Scientist: The target is a bacterial nucleotidyltransferase domain-containing protein: MENKNYILNTAKLIITEEVEKAGYKTEAIYLFGSRARGDYKEDSDWDFYVVVDKNMERDTKIRVSGDIRRGLRNKLRISSDILIQPLNIVNERKKQSGYVAYFALKEGLAV
The starting nanobody, numbered sequentially, is: EVQLVESGGGLVQAGGSLRLSCVASGIDFNLYHAAWYRQPPGNERDWVATILLRSTYYADSVKGRFTVSRDNAKNTLYLQMNSLEPEDTATYYCWDELDDIWGQGTLVTVSS

Predicted complex (target, then binder):
Amino acid sequence: MENKNYILNTAKLIITEEVEKAGYKTEAIYLFGSRARGDYKEDSDWDFYVVVDKNMERDTKIRVSGDIRRGLRNKLRISSDILIQPLNIVNERKKQSGYVAYFALKEGLAV
Amino acid sequence: EVQLVESGGGLVQAGGSLRLSCVASGIDFNLYHAAWYRQPPGNERDWVATILLRSTYYADSVKGRFTVSRDNAKNTLYLQMNSLEPEDTATYYCWDELDDIWGQGTLVTVSS
């Protein structure tokens, strides 16, 4: 419980910092996947869905997600997967089963 | 430019198996976050399976019968479909979430 809260609070800071450094605003962060469901293994990824204010092109998404993953590994010693999408796309997709946005917002944990 | 090309569809008898492939091409491309969808004749496109870095997700209707996997060396996404039923008849599409790009689809017809 406390370790998870420390991880999530620190992850929020790292994610927000990297997103802001790239010129974007973090609108929301959701933990999803096995760590949110509770059926994880010790070496399971921490899967984060990061909602940003405006469209981020492919090369920027790859760079920012990579920087976030490295920051999380360095600071928290966790492996992670980072999905980044703008709010308007998330709002559309959260209504449709099959998109990660649907699962992340329905069954994930707000960070 | 990223392109997705599905293959492996065809006619198969109920109870049979098929493996679909989706080959991705493009500079520095990979299928980190990808999915399979299907569109039955005359119906909307339905979600089938999603693969993330290490996690997989399945629609209830295919769970236990279908397996999504990835071969990063070949930039290829796979869908192994076992115990096929006529209701699995559809055009199957792969989707790359990162670029929001769809392939052209591959037709699977399951006959009784």

Colleague: All structures and binding changes here are computational predictions, not observations.

Scientist: What does the first trial, L52P+Y57E, do?

Colleague: Predicted binding is weaker. In CDR2, proline loses Leu52's packing against target Phe32. Glu57 forms a salt bridge with target Arg37 but also sits near the like-charged Glu107. Either mutation could be responsible.

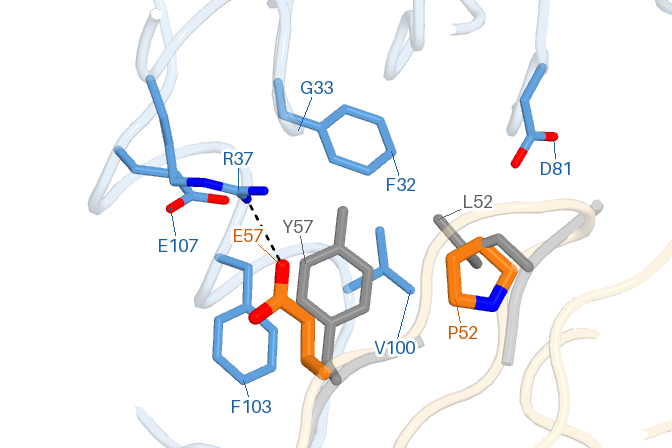
L52P+Y57E near target Phe32, Arg37 and Glu107, with old side chains gray, new ones orange and target residues blue. These views use one predicted model apiece and draw its polar contacts as dashes; the text counts only contacts that most of the models share.

Scientist: And Y32R+Y57H?

Colleague: That is a far poorer predicted binder. The binder's Tyr32, in CDR1, only grazes target Arg69 in the parent sequence, and Tyr57's contacts are also faint. The variant has no reliable modelled placement, so the cause is unclear.

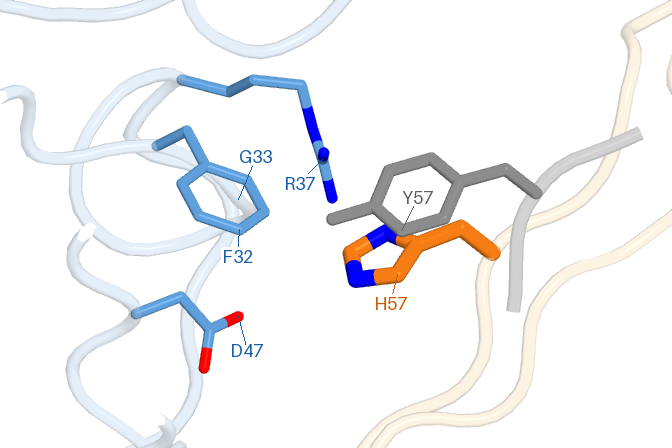
Y57H beside target Phe32, Gly33, Arg37 and Asp47.

Scientist: What about W95F+E97S in CDR3?

Colleague: Predicted binding weakens. Trp95 normally rests against target Arg93 and Tyr99, and Glu97 makes a backbone hydrogen bond with target Gln85. Smaller side chains might support this patch less well, but the new pose is too uncertain to tell.

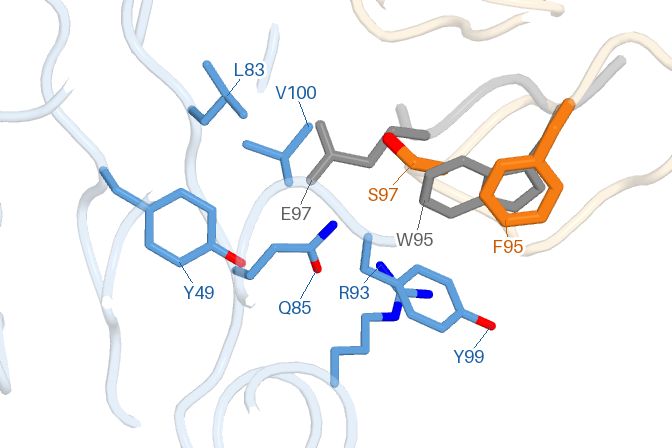
W95F+E97S near target Gln85, Arg93 and Tyr99.

Scientist: Suppose the only mutation is L52F.

Colleague: It gives a poorer predicted binder. Phenylalanine keeps leucine's contact with target Phe32 and adds Val100 and Phe103. That looks like a good hydrophobic match, so the contacts don't explain the loss.

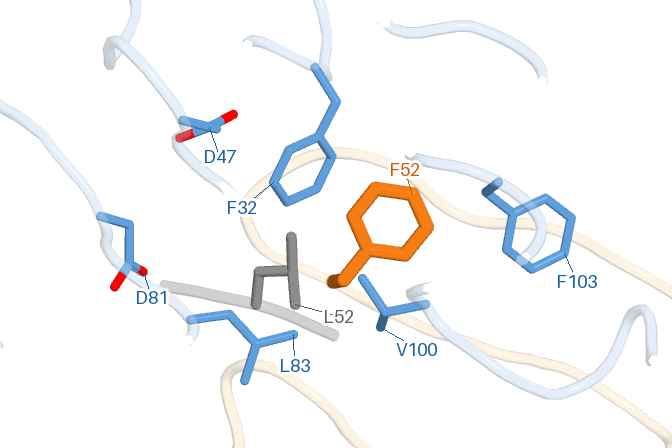
L52F with target Phe32, Val100 and Phe103.

Scientist: How does D99N fare?

Colleague: Predicted binding is weaker. Asp99 in CDR3 lies against target Arg58 and forms a salt bridge with it, while asparagine holds no lasting contact. Their shapes are similar, which suggests the charge matters.

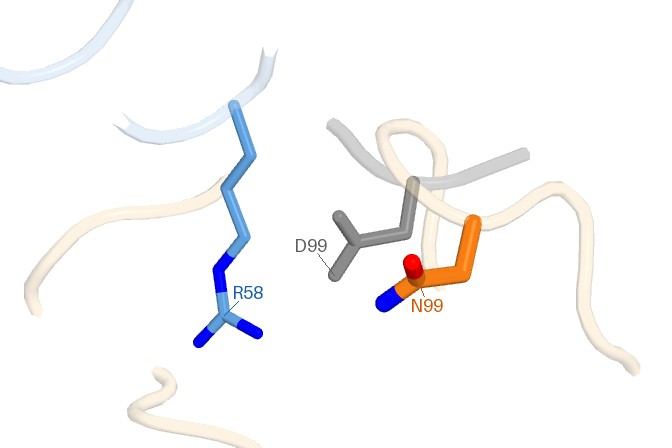
D99N next to target Arg58.

Scientist: Next is L53S+L98E.

Colleague: Predicted binding is about the same. Ser53 keeps Leu53's packing and backbone hydrogen bond with target Asp81. In CDR3, Glu98 trades leucine's packing on the target's helical Arg58, Lys61 and Ile62 for a salt bridge with Lys61, perhaps an even exchange.

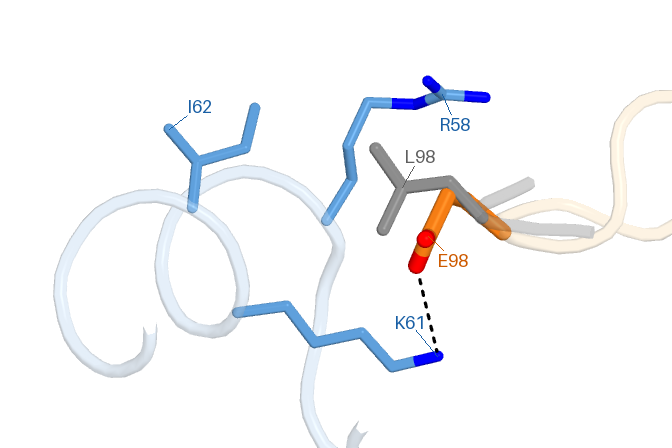
L98E near target Arg58, Lys61 and Ile62.

Scientist: And R54L, in CDR2?

Colleague: Again, predicted binding hardly changes. Arg54's salt bridge with target Asp45 and hydrogen bond to the Asp43 backbone disappear. Leucine instead lies against target Asp45, Ser80 and Asp81, with a backbone hydrogen bond to Asp81, which may compensate.

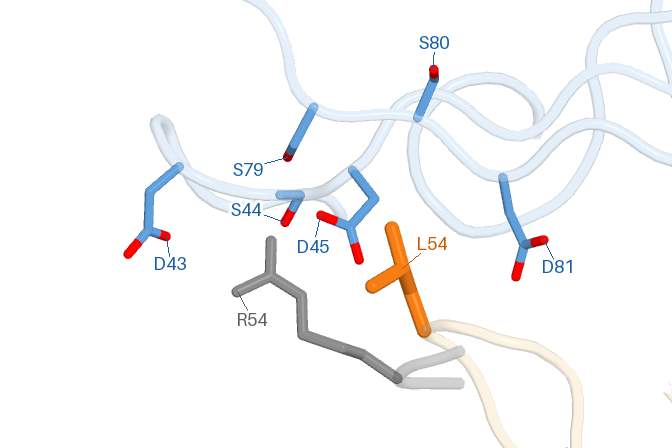
R54L with target Asp43, Asp45, Ser80 and Asp81.

Scientist: What happens with H33A+Y57F?

Colleague: It is a better predicted binder and becomes the parent sequence. In CDR1, alanine gives up His33's hydrogen bond to target Asp81 but still touches Leu83. Phe57, lacking tyrosine's hydroxyl, settles against target Phe32 and Gly33, a plausible nonpolar fit. The binder's Tyr32 also gains contacts with target Leu83 and the Ile84 backbone. Neither mutation can be credited alone.

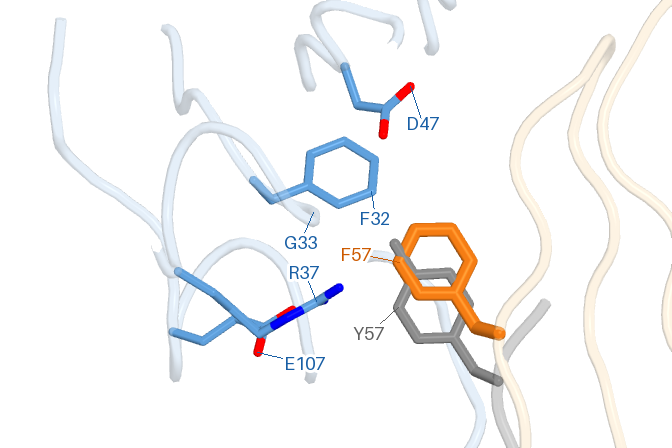
Y57F beside target Phe32, Gly33 and Arg37.

Scientist: What does D28G do on that background?

Colleague: Predicted binding is stronger, so this is the new parent sequence. Asp28 only brushes target Arg58, and glycine makes no persistent contact. Its flexibility may let CDR1 resettle: Phe29 replaces Ile27 against target Arg58, and Asn30 gains a backbone hydrogen bond to that arginine. The binder's Tyr32 leaves target Leu83 and Ile84 for Ile62.

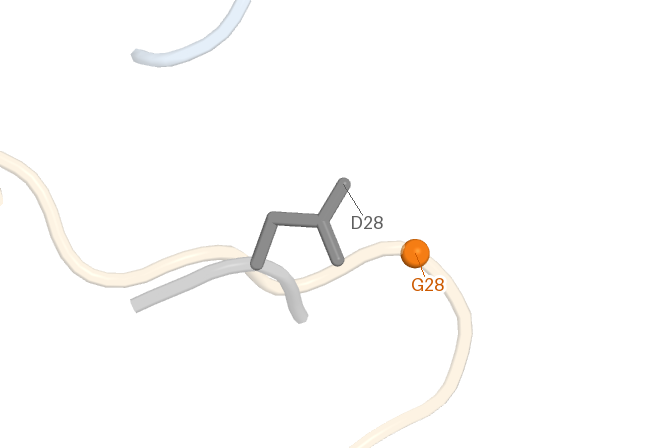
D28G, with the old binder laid onto the new pose.

Scientist: How does L52F behave in this parent sequence?

Colleague: Predicted binding is weaker here too. Leucine touches target Phe32 and Asp81, whereas phenylalanine reaches Phe32, Tyr49, Leu83, Val100 and Ala104. The nanobody shifts, and CDR1 loses bonds to target Arg58 and Arg69 and packing on Ile62. The ring may gain local contact at the expense of overall fit.

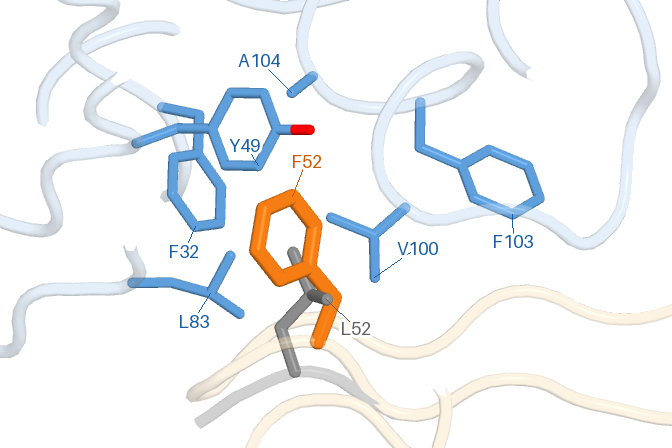
L52F near target Phe32, Tyr49 and Val100, with the old binder laid onto the new pose.

Scientist: And Y32L+L52F?

Colleague: The pair is a poorer predicted binder. The binder's Tyr32 packs against target Ile62 and hydrogen-bonds to Arg69 and the Ile82 backbone. Leucine, with no hydroxyl, merely skims target Asp81 and Leu83. Phe52 makes the same contacts as before and the pose again moves, so leucine's share is unclear.

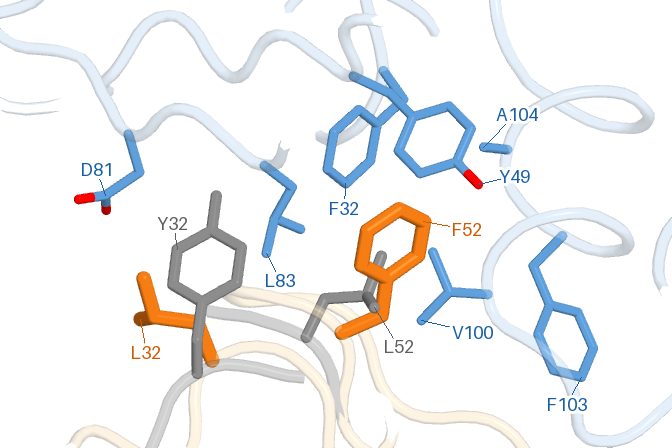
Y32L+L52F near target Phe32, Asp81 and Leu83, with the old binder laid onto the new pose.

Scientist: What about S55K in CDR2?

Colleague: Predicted binding is much weaker. Ser55 hydrogen-bonds to target Asp47 and Asp81. Lysine keeps only a backbone bond to Asp81 and brings its positive charge near target Arg37. Although acidic, this spot seems to suit a small hydroxyl better than a long cation.

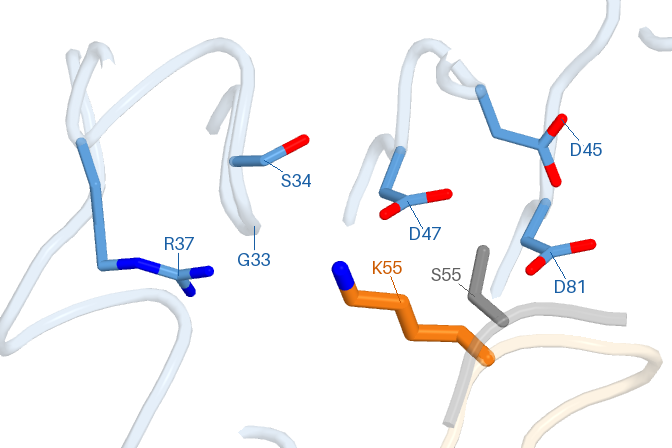
S55K among target Arg37, Asp47 and Asp81.

Scientist: Then L53A+D100N?

Colleague: That makes a poorer predicted binder. Alanine keeps the backbone bond to target Asp81 but loses the packing Leu53 now has against Arg69. In CDR3, Asn100 only grazes target Arg93, as Asp100 does. Lost packing or lost charge could contribute.

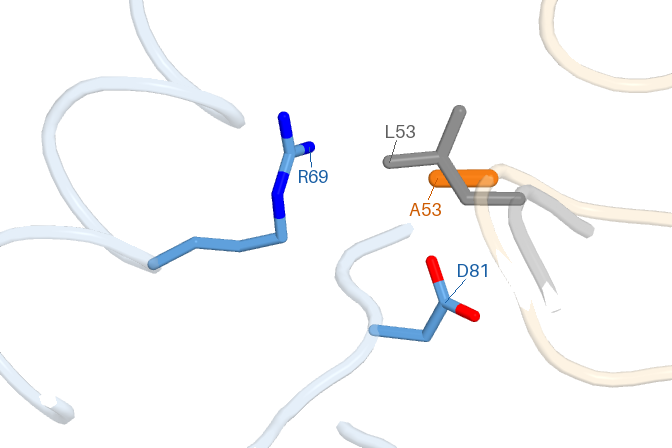
L53A with target Arg69 and Asp81.

Scientist: How about S55N?

Colleague: Predicted binding weakens. Asparagine loses serine's bonds to both target aspartates and scarcely reaches Arg37. The pose shifts, breaking several CDR1 contacts. Being polar is apparently not enough here.

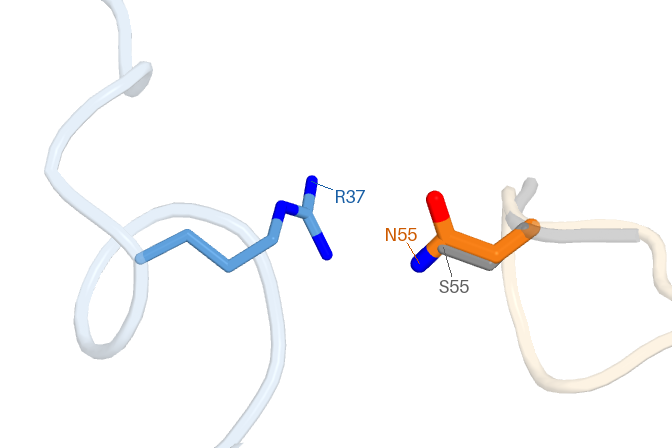
S55N near target Arg37, with the old binder laid onto the new pose.

Scientist: What does L98D do?

Colleague: It is a much poorer predicted binder. Aspartate forms a salt bridge with target Lys61 but gives up Leu98's packing on Arg58 and Ile62. Neighboring Glu97 also loses contacts with target Leu83 and Gln85. Glutamate was tolerated at 98, alongside L53S in an earlier parent sequence, so aspartate's shortness may matter more than its charge.

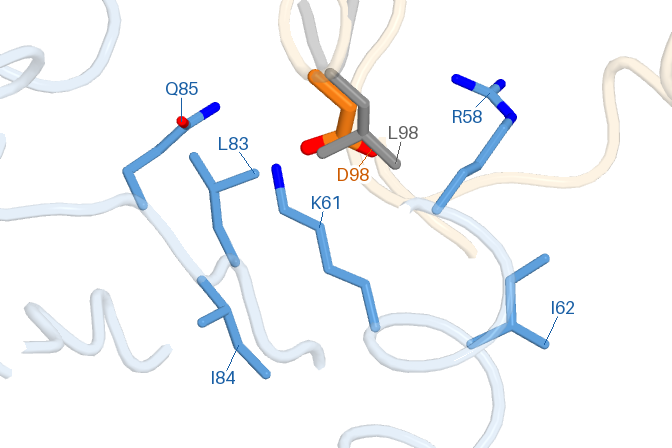
L98D beside target Arg58, Lys61 and Ile62.

Scientist: And together, L52F+L98D?

Colleague: Predicted binding is weaker than for the parent sequence, though the drop is smaller than with L98D alone. Asp98 again pairs with target Lys61, Phe52 fills the same hydrophobic patch, and the pose shifts at CDR1's expense. The effects evidently don't simply add.

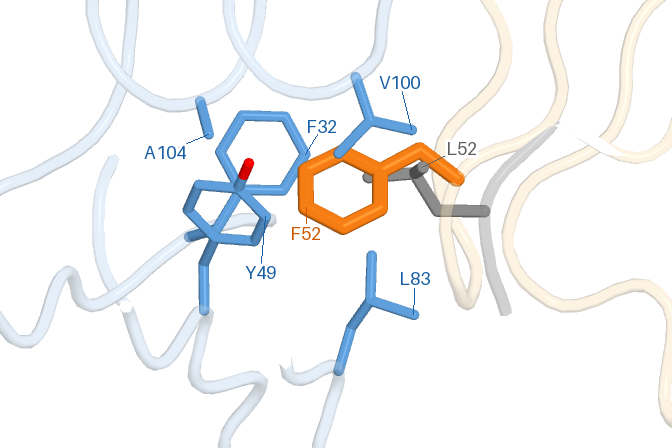
L52F near target Phe32, Tyr49 and Leu83, with the old binder laid onto the new pose.

Scientist: What about L52F+S55T?

Colleague: Predicted binding is far weaker. Threonine touches target Phe32 and hydrogen-bonds to Arg37, instead of bonding to Asp47 and Asp81, and the pose shifts again. The loss exceeds that of L52F alone, suggesting that even an extra methyl fits badly at 55, at least alongside Phe52.

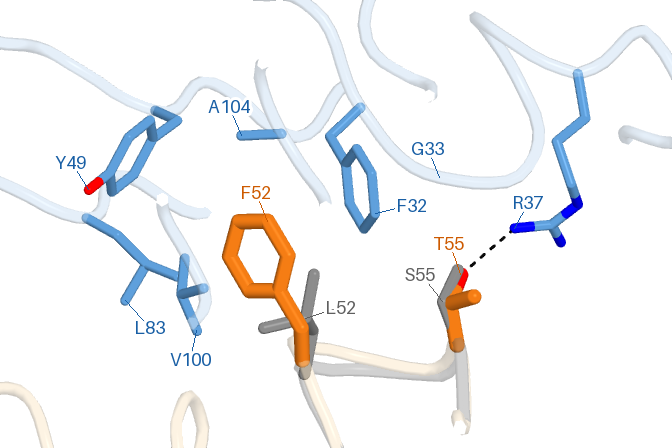
L52F+S55T near target Phe32, Arg37 and Tyr49, with the old binder laid onto the new pose.

Scientist: And E97Q+D100N?

Colleague: This is a poorer predicted binder. Gln97 keeps Glu97's packing on target Leu83 and backbone bond with Arg93, but loses the Arg93 salt bridge and the bonds to Gln85. Asn100 remains marginal. Removing negative charge near that arginine probably hurts, though the two mutations aren't separated.

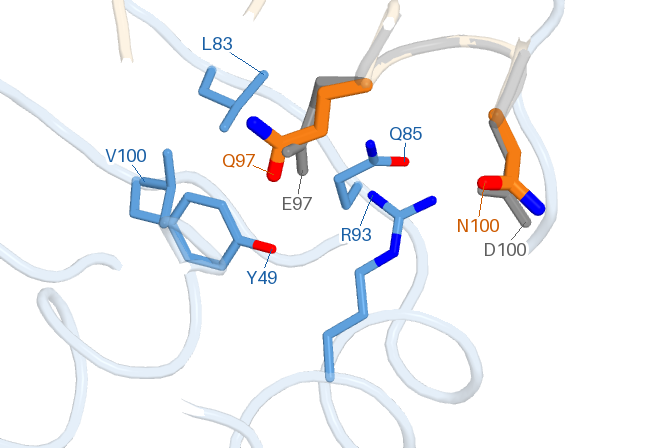
E97Q+D100N near target Leu83, Gln85 and Arg93.

Scientist: What happens with W95Y?

Colleague: Predicted binding is much weaker. Tryptophan spans target Arg93 and Tyr99, while tyrosine reaches only Tyr99. The binder's Glu97 also loses contacts with target Leu83 and Gln85. The larger ring system seems to brace this part of CDR3.

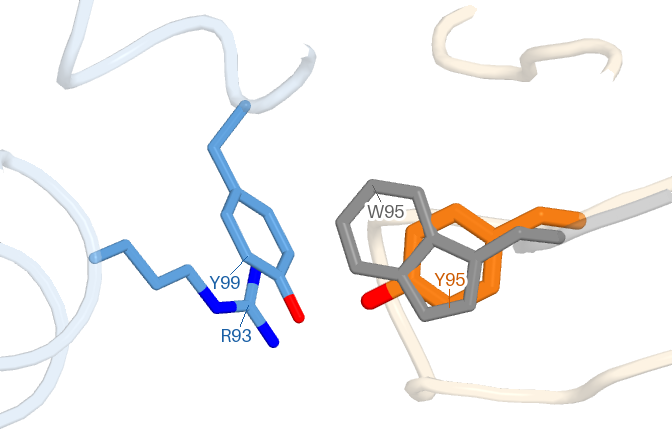
W95Y with target Arg93 and Tyr99.

Scientist: Which design is best overall?

Colleague: The one carrying D28G+H33A+Y57F, a far better predicted binder than the start, with a confidently modelled interface: EVQLVESGGGLVQAGGSLRLSCVASGIGFNLYAAAWYRQPPGNERDWVATILLRSTFYADSVKGRFTVSRDNAKNTLYLQMNSLEPEDTATYYCWDELDDIWGQGTLVTVSS

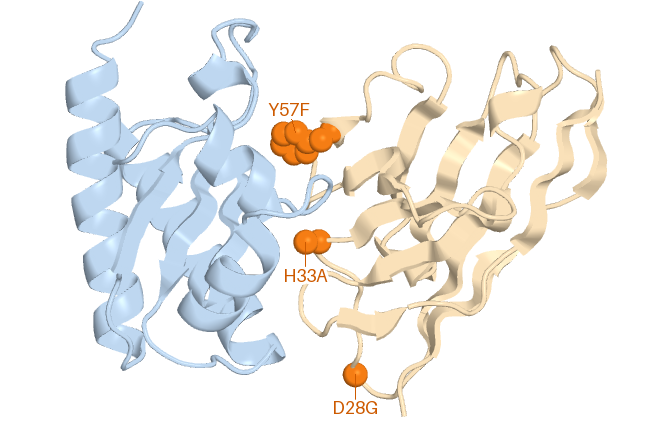
The final complex, with the target pale blue, the binder pale orange and side chains that differ from the start as orange spheres.

Scientist: So what does this target want from a binder?

Colleague: In CDR2, the predictions favor a small Ser55 bonding to target Asp47 and Asp81, with Leu52 and Phe57 against target Phe32. Position 54 appears more tolerant. In CDR3, they favor a large aromatic Trp95 on target Arg93 and Tyr99, acidic Glu97 and Asp99 facing target Arg93 and Arg58 respectively, and Leu98 against the target's helix. In CDR1, they favor a flexible Gly28, with Phe29, Asn30 and Tyr32 engaging that helix, and Ala33, which was only seen together with Phe57.

They disfavor phenylalanine at 52, larger side chains at 55, a smaller ring at 95, aspartate at 98 and neutralizing the CDR3 acids. An added contact or salt bridge is not expected to help if it displaces the contacts already holding the loops in place.